The target is a nucleotidyltransferase from bacteria, a member of a family of enzymes that transfer a nucleotide onto an acceptor molecule; the chain used here may be only one domain of it.

Target sequence: MATNRTNHLNDVLITHRISKEEALLVKHKNKRDEIVTALKNNYGVEIYDPFNSGSYAKNTAVNKKFDFDLMAPFKRNAFSTLKEMYESVYDFLNEKYSGEAIVRKQKVSIGIEFYADDDNDVVKVDVVPGRELNNDQYKDDKKLNLYVYYQFGKMEAGSDYIRSNVSAQVSNIKENANKVDLRKIIRLLKIWKIHNNKIPKSFFIELITIKAFDKKDVSGSLWDKLKIVMEYIKDNVETVSLPDPGNGGNEVADSLSDWDKSNMSSDMEYMIDRIEDNSDNIKIYFPLNDKFPIEEESKNQYSSSNAGFSVPPATRFG

The binder is a 66-residue miniprotein: a helix, two strands, then a second helix.

Starting binder sequence: SVEEAEKIFEEGEKLLPPGVDLDLFRYENDDGSYTFIVFFDPKIDATEEDIKIAKETIKQIEEVIK

Computed backbone of the complex, before any changes:
Amino acid sequence: MATNRTNHLNDVLITHRISKEEALLVKHKNKRDEIVTALKNNYGVEIYDPFNSGSYAKNTAVNKKFDFDLMAPFKRNAFSTLKEMYESVYDFLNEKYSGEAIVRKQKVSIGIEFYADDDNDVVKVDVVPGRELNNDQYKDDKKLNLYVYYQFGKMEAGSDYIRSNVSAQVSNIKENANKVDLRKIIRLLKIWKIHNNKIPKSFFIELITIKAFDKKDVSGSLWDKLKIVMEYIKDNVETVSLPDPGNGGNEVADSLSDWDKSNMSSDMEYMIDRIEDNSDNIKIYFPLNDKFPIEEESKNQYSSSNAGFSVPPATRFG
Amino acid sequence: SVEEAEKIFEEGEKLLPPGVDLDLFRYENDDGSYTFIVFFDPKIDATEEDIKIAKETIKQIEEVIK
């Protein structure tokens, strides 16, 4: 029997639900809470409340590959320079956690990868230090300056910075009128990216998907919706503007070369053609997560998700 | 209708606290009808009150669907 494209995409999404990794999520929460407490104890009044950012905060995380991103917002006078802020936070986290984690400098963050525990679970938290632009301005507009750290073949790290409003980035998805469908399409494209080792970053995928929903009538079945978005990407990725909602001066479309954009366009065209030619091909590009088979959806989902609910099989419309 | 069912879930989602997410899936049956499966996913930071509200919302949706 030929694959129903929409039903398969539903199964893909269900097997990739972040709640399937409940125990791992609890471990991430516990480490995140420890890090928040440590930062607040060390910096006192100089730090605003750290908070989750990234895919989990946006409800676009998938269980195949996820980290917690933790924003650490500092007052203007906490440090003389952004470099001092970044280095101070790195030094503190490295001193505190190097006995139980690999602590590494990354472009705008400090990555903390805890050693595997007795269950072989690895917890990863990326801490993003940011400093408000002016005294007390962060309370009003949530803008922060981030330090840009360079590595590999670089001389000393420069004074480059990126202005960011992570709260606006999160709101751009969570407050979107089409948020349920939007999050599903973003998750599907992330599953495609991860499985096929594709170059576009999650933030790029997020923004181009939002743009597609703005420019097209994304309606119909889940496959219809995904196809409309893939067609939009096919036709527009090479020319589209994707301004960062947290920083209008940051053109996210510039994160891909012209070559990478052309490849993404060709990828979308190829996938659409293959799936239309033979519905079974959807399984190649949008695979199930074999770790979490579908057949256990009934009672176990209610207990494992704490609020999971299955509509009775006799609930039919049409 | 399908539109009425989706509206019921959308209204239910508006009643949920920010710490609980709704995840709704519409399956296509061979005879052209639809089957819905819904999840209510508390975030790891969800409070006991958030979970209580979500359970009440689930019951309300179940009653309307009957």

The site on the target is mixed. Helices supply polar and charged residues (N7, N10, D11, K29, R32, K184, R187) with some greasy ones between them (L13, I14, L25). Y56 and N59 lie close by, and a stretch from F309 to G318 adds prolines, V311 and F317. In the starting model the binder's first strand runs its backbone along the target's N7, N10 and K184, its second strand pairs with F317, and the loop after that strand, K43 to D45, reaches Y56 and R32.

All the structures and outcomes below come from computation; nothing here has been measured.

Each variant is compared with the working design, meaning the best one so far.

## Variant 1: R26A/E28L/I44L

All three replacements are in the binder. R26, on the first strand, gives a backbone hydrogen bond to the target's N10. E28, at the end of that strand, hydrogen-bonds to N4, rests on T6 and bonds to N7 through its backbone. I44, in the loop, sits against L25, K29 and Y56, with a backbone bond to Y56.

The calculation disfavors this variant, and the working design stays as it was. All the backbone bonds survive, but L28 loses N4 and T6, and L44 no longer rests on Y56. New contacts to V180 and K174 elsewhere do not make up the difference. A likely contributor is E28L, since leucine cannot hydrogen-bond to N4 through its side chain.

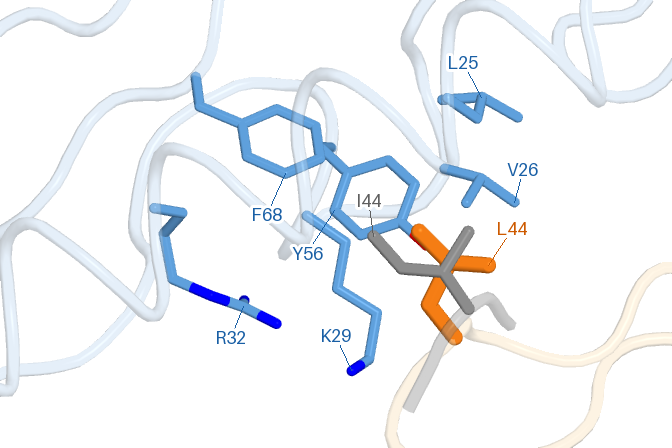
Close-up of I44L, with the old side chain in gray, the new one in orange and the target's residues, including L25, K29 and Y56, in blue. These views use one predicted model apiece and draw its polar contacts as dashes; the text follows the consensus of the predictions, so the two can differ.

## Variant 2: D21E/Y27D/T35V

D21, at the start of the first strand, hydrogen-bonds to the target's N59. Y27 lies against N7, N10 and I14 and hydrogen-bonds to D11. T35, on the second strand, only grazes T315.

Predicted affinity is much lower, and the working design is kept. The model finds no placement it trusts, so there are no new contacts to read. One inference is that Y27 matters for its aromatic ring, which covers several target residues at once and which aspartate lacks.

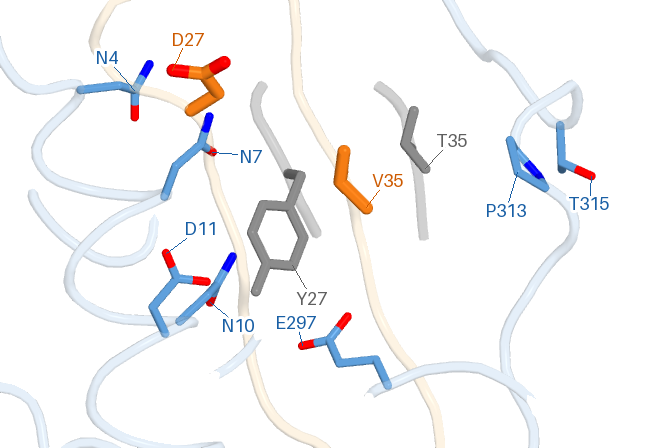
Close-up of Y27D and T35V, laid onto the earlier design's pose, with the target's N7, N10, D11 and T315.

## Variant 3: F36E/I37M/I44K

F36, in the middle of the second strand, sits against the target's V311 and F317. Its neighbor I37 makes slight contact with F309. I44 holds its place among L25, K29 and Y56.

The modelled interaction becomes far weaker, and the working design does not change. Again the placement is too uncertain for contacts to be read. Glutamate at 36 probably hurts, because it would put a negative charge where the target offers greasy side chains, though the other two replacements may share the blame.

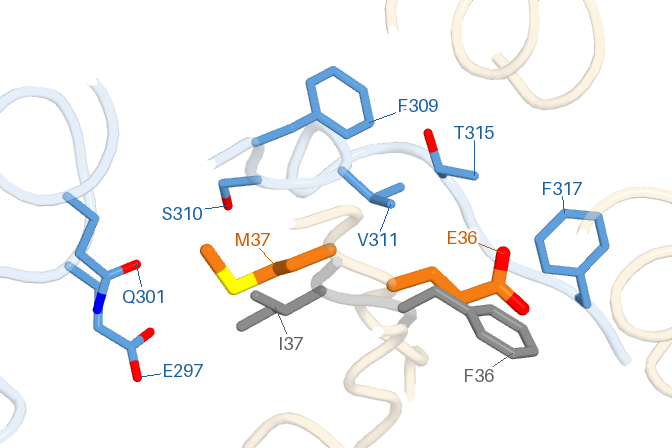
Close-up of I37M and F36E, laid onto the earlier design's pose, with the target's F309, V311 and F317.

## Variant 4: G19L/V38L/E62D

G19, in the loop before the first strand, has no steady contact with the target. V38, on the second strand, rests on F309. E62, on the second helix, just reaches F309.

This variant is favored by the calculation and becomes the working design. L38 now covers V311 as well as F309, while L19 and D62 have no steady contact. The larger leucine reaching a second greasy residue is a plausible reason, but the three replacements were not separated.

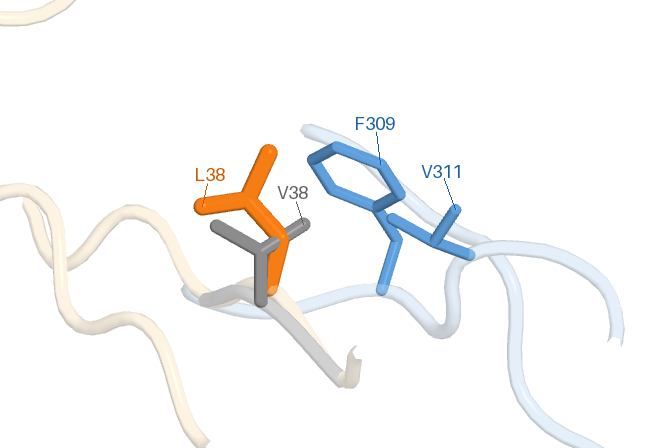
Close-up of V38L with the target's F309 and V311.

## Variant 5: V2L/L38H/D41S

V2, near the start of the first helix, brushes F317. L38 lies on F309 and V311. D41, late in the second strand, forms a salt bridge with the target's R17 and a hydrogen bond to S19.

Predicted affinity is lower, so the working design remains. H38 leaves F309 and V311 for passing contact with P312, P313 and T315. S41 keeps only a hydrogen bond to R17, and L2 touches nothing steadily. I58, on the second helix, also loses F309. Histidine is more polar than leucine, which may suit this greasy patch poorly.

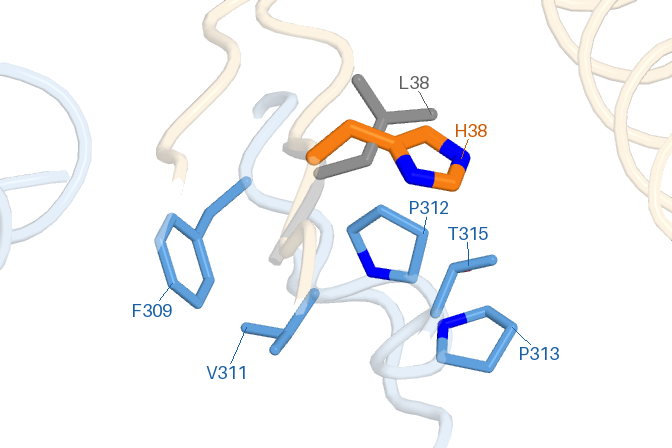
Close-up of L38H with the target's F309, V311, P312, P313 and T315.

## Variant 6: Y27S/T35I/F40Q

Y27 has the same contacts as before, with N7, N10, I14 and D11. T35 makes marginal contact with P313. F40, on the second strand, rests on the target's F309.

The calculation strongly disfavors the combination, and the working design is unchanged. No reliable placement emerges, so the contacts of the new residues are unknown. Serine at 27 removes the aromatic ring, which may be costly here, but glutamine at 40 also gives up an aromatic side chain, and the two effects cannot be told apart.

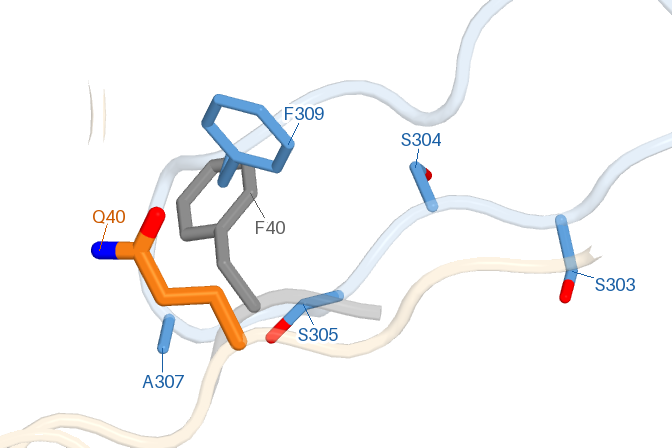
Close-up of F40Q with the target's A307 and F309.

## Variant 7: R26K/I44F

R26 still offers its backbone to N10. I44 sits against the target's L25, V26, K29 and Y56 and keeps its backbone bond to Y56.

The modelled interaction gets stronger, and this variant is the new working design. K26 keeps the backbone bond. F44 now touches L25, H28, K29, R32, Y56 and F68. The binder also shifts: D21 trades its hydrogen bond to N59 for a salt bridge with R183, and P18 gains a backbone bond to K174, while D41 and K43 each lose a hydrogen bond. The larger aromatic side chain at 44 probably helps by covering more of the target.

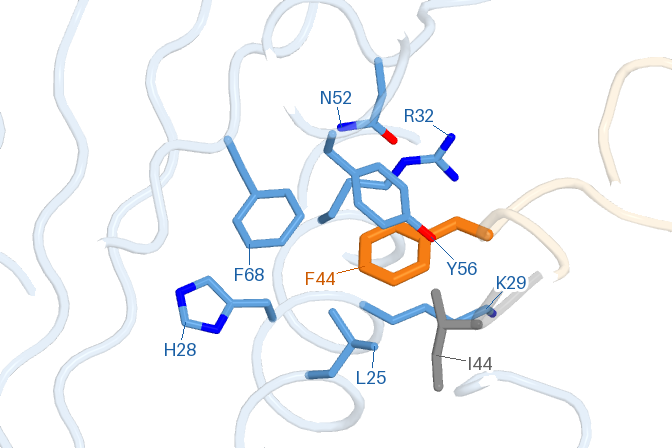
Close-up of I44F with the target's L25, H28, K29, R32, Y56 and F68.

## Variant 8: S1L/L22M/I65E

S1, at the very start of the binder, makes faint contact with F317. L22, on the first strand, has no steady partner. I65, near the end of the second helix, lies against F317.

This variant is disfavored by the calculation, leaving the working design in place. L1 finds A307, M22 skims R183, and E65 rests on F309 in place of F317. D21 loses its salt bridge with R183, and P18 its bond to K174. Glutamate's charge seems a poor match for this greasy part of the target.

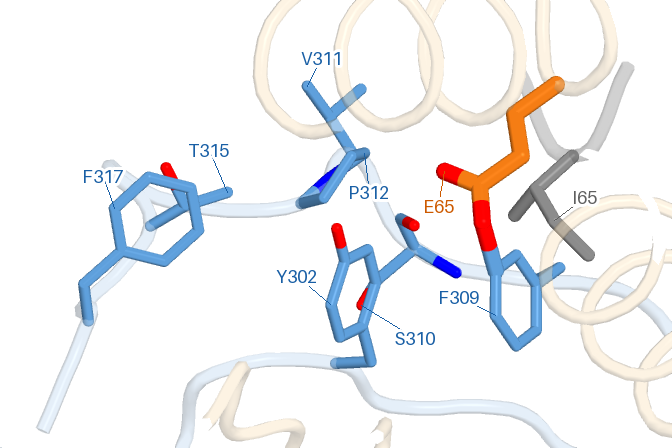
Close-up of I65E with the target's F309, V311 and F317.

## Variant 9: Y27S/S33W/Y34W

Y27 now touches N7, N10, D11 and I14, with its hydrogen bond to D11. S33, where the second strand begins, hydrogen-bonds to the target's R316 and sits against G318. Y34 pairs with F317, backbone to backbone.

Predicted affinity drops sharply, and the working design carries on. The model does not settle on a placement, so the cause cannot be read from contacts. Loss of the ring at 27 is one candidate; two bulky tryptophans side by side are another.

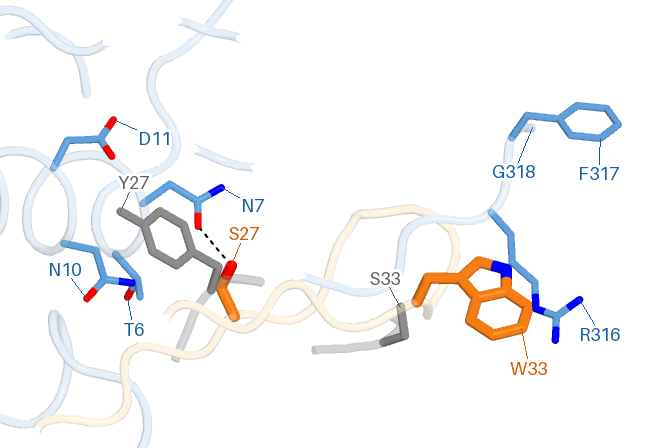
Close-up of Y27S and S33W with the target's N7, N10, D11, R316 and G318.

## Variant 10: F9K/L24T/Y34F

F9, on the first helix, comes only lightly near F317. L24, on the first strand, gives a backbone bond to K184. Y34 keeps its backbone pairing with F317.

The modelled interaction is much weaker, and the working design holds. T24 keeps the bond to K184, but K9 and F34 have no steady contact, and P18 loses its bond to K174. Y34F removes only a hydroxyl, and the recorded pairing ran through the backbone, so the contacts do not explain why it disappears.

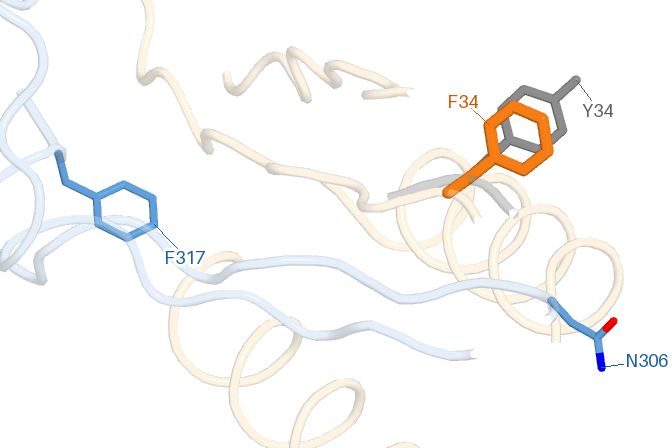
Close-up of Y34F with the target's N306 and F317.

## Variant 11: L24I/F40Y/F44L

L24 makes its backbone bond to K184. F40 rests on F309 and V311. F44 spans L25, H28, K29, R32, Y56 and F68, with a backbone bond to Y56.

The calculation ranks this variant lower, and the working design stands. I24 keeps its bond, Y40 loses V311, and L44 loses H28 and R32. D21 gives up its salt bridge with R183, though it regains a hydrogen bond to N59. Leucine is smaller than phenylalanine, which fits the reduced reach at 44.

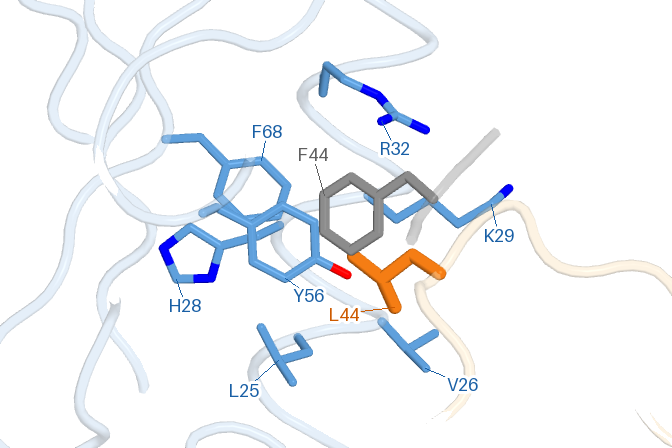
Close-up of F44L with the target's L25, H28, K29, R32, Y56 and F68.

## Variant 12: E28A/F40D/F44L

E28 has its hydrogen bond to N4, its contact with T6 and its backbone bond to N7. F40 lies on F309 and V311, and F44 has the same broad set of neighbors as before.

Predicted affinity is far lower, and the working design is retained. A28 keeps only the backbone bond. D40 touches nothing steadily, and L44 is left with K29, Y56 and F68, without its backbone bond to Y56. An aspartate facing greasy F309 and V311 is a likely source of harm, but all three positions lose contacts.

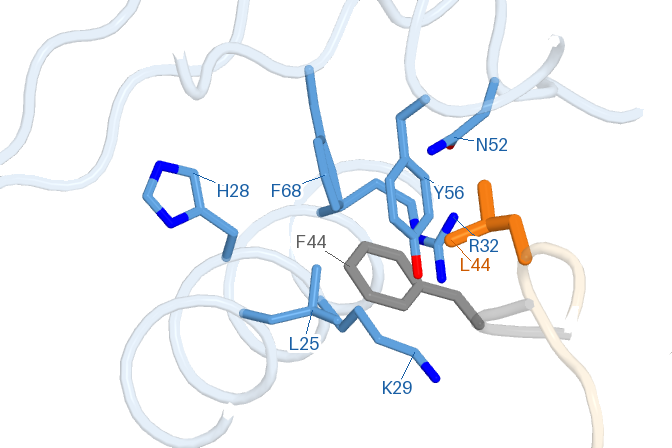
Close-up of F44L with the target's L25, K29, Y56 and F68.

## Variant 13: D30E/F36L/D62E

D30, in the turn between the strands, has no steady contact. F36 lies against F317 and pairs through its backbone with T315. D62, on the second helix, rests on P312.

The calculation favors this variant, which replaces the working design. L36 still lies on F317, and its backbone now pairs with F317 too. E62 moves to F317, and E30 remains without a partner. On the first helix, F9 and E13 gain contact with V180, and E13 a backbone bond to K179. Leucine is also greasy, which may be why it is tolerated at 36; the gain itself cannot be assigned to one replacement.

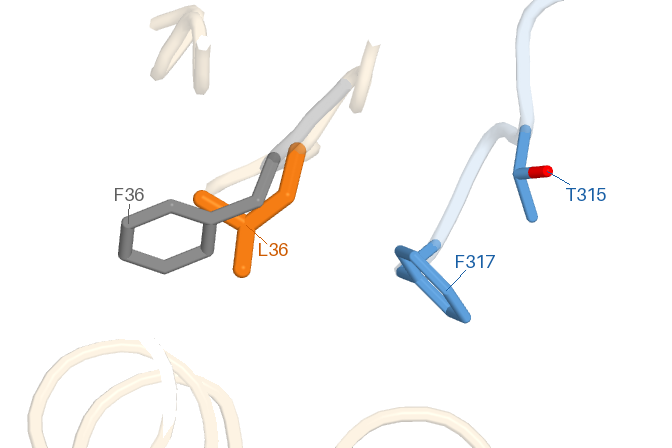
Close-up of F36L with the target's T315 and F317.

## Variant 14: K43E/I58V/I61V

K43, in the loop, sits against Y56 and N59 and hydrogen-bonds to N59. I58, on the second helix, has no steady contact, while I61, one turn on, lies on F317.

The modelled interaction weakens greatly, so the working design is kept. E43 forms a salt bridge with K174 but loses Y56 and N59. V61 loses F317, and V58 still touches nothing steadily. L36 loses its backbone pairing and D21 its salt bridge with K174. Valine's smaller side chain may explain the lost contact at 61.

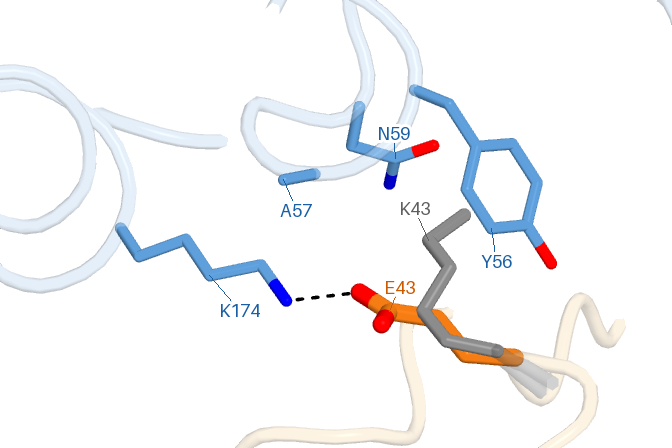
Close-up of K43E with the target's Y56, N59 and K174.

## Variant 15: F25Y/I58V

F25, on the first strand, is surrounded by the target's N10, L13, I14 and K184. I58 has no steady contact.

Predicted affinity is lower, and the working design is unchanged. Y25 keeps all four neighbors and adds a hydrogen bond to R17, while V58 makes slight contact with V311. Nothing at the replaced positions accounts for the result. Elsewhere, L36 loses both its backbone pairing and its contact with F317, which may be part of the cost.

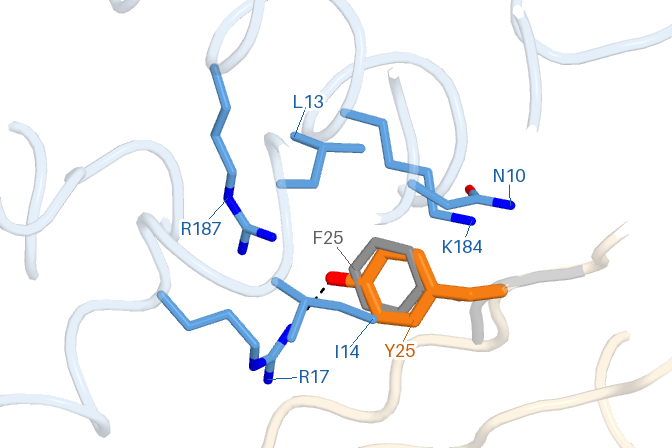
Close-up of F25Y with the target's N10, L13, I14, R17 and K184.

## Variant 16: F25Y/F40I/K43E

F25 has the same four neighbors. F40 now rests on P312, and K43 holds Y56 and N59.

The calculation disfavors this variant by a wide margin, and the working design remains. Y25 keeps its neighbors, this time without a bond to R17. I40 loses P312 and gains a backbone bond to R17. E43 again exchanges Y56 and N59 for a salt bridge with K174. E13 loses its links to K179, although D21 gains one. New salt bridges evidently do not guarantee a better prediction; the lost contacts may weigh more.

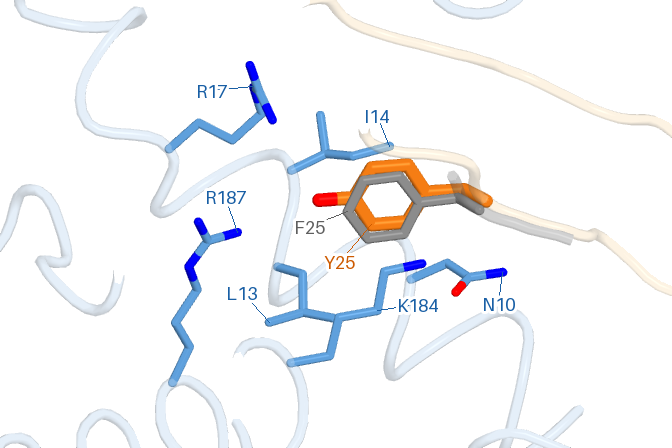
Close-up of F25Y with the target's N10, L13, I14, R17 and K184.

## Variant 17: K43E/E62L/I65D

K43 has its contacts with Y56 and N59. E62 and I65, both on the second helix, lie against F317.

Predicted affinity falls steeply, and the working design is not replaced. E43 keeps N59 and forms salt bridges with K174 and R183, but loses Y56. L62 and D65 have no steady contact, so both lose F317, and E13 loses K179 and V180. Aspartate is charged and shorter than isoleucine, a plausible reason for the loss at 65.

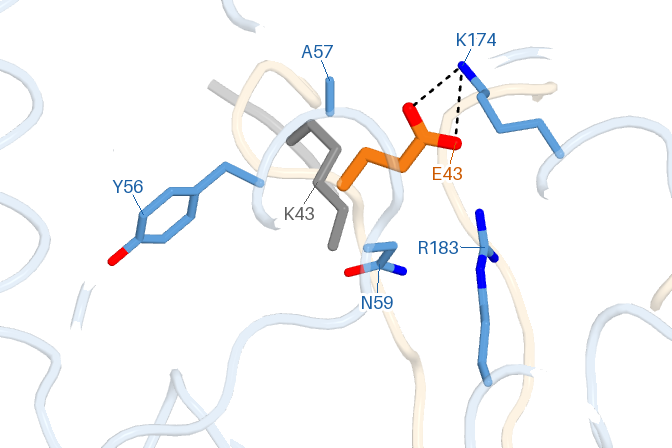
Close-up of K43E with the target's Y56, N59, K174 and R183.

## The final design

The best design overall is the one from variant 13. It differs from the start by G19L, R26K, D30E, F36L, V38L and I44F, and its predicted affinity is far higher.

Final binder sequence: SVEEAEKIFEEGEKLLPPLVDLDLFKYENEDGSYTLILFFDPKFDATEEDIKIAKETIKQIEEVIK

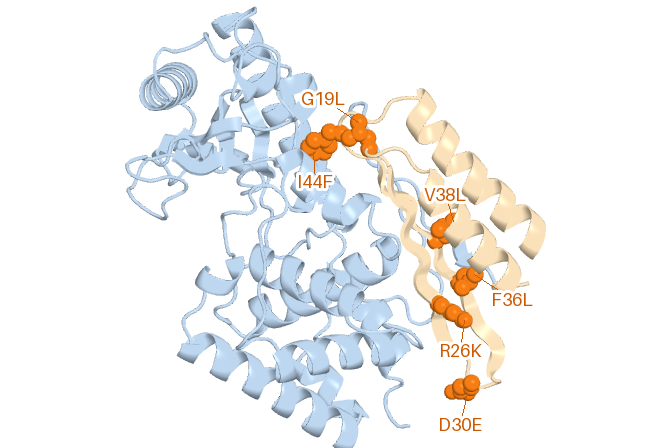
The whole final complex, with the target in pale blue, the binder in pale orange and the side chains that differ from the start as orange spheres.

## What this target wants from a binder

The predictions favor a large aromatic side chain at 44, facing L25, K29, Y56 and F68. Phenylalanine came in with a gain, and every variant with leucine there scored lower, though always alongside other replacements. Position 27 appears to need its tyrosine, against N7, N10, D11 and I14: aspartate and serine both went with large losses.

Along the second strand, 36 and 38 suit leucine beside F309, V311 and F317, while glutamate at 36 and histidine at 38 appeared in weaker variants. Position 40 is best left as phenylalanine, since glutamine, tyrosine, aspartate and isoleucine all came with losses. On the second helix, 61 and 65 are best kept as isoleucine against F317; acidic residues at 65 are better avoided.

Polar positions matter too. E28 is worth keeping for N4 and T6, and D41 for its salt bridge with R17. K43 should stay lysine: glutamate there went with a large loss each time, despite new salt bridges. F25 is also safer unchanged, though the contacts do not show why tyrosine fares worse.

Most of these replacements were tested in groups, so the lessons about single positions remain tentative. The broader pattern is to match greasy side chains to the F309–F317 stretch, keep the polar contacts already made, and not count on an added charge to repay lost contact.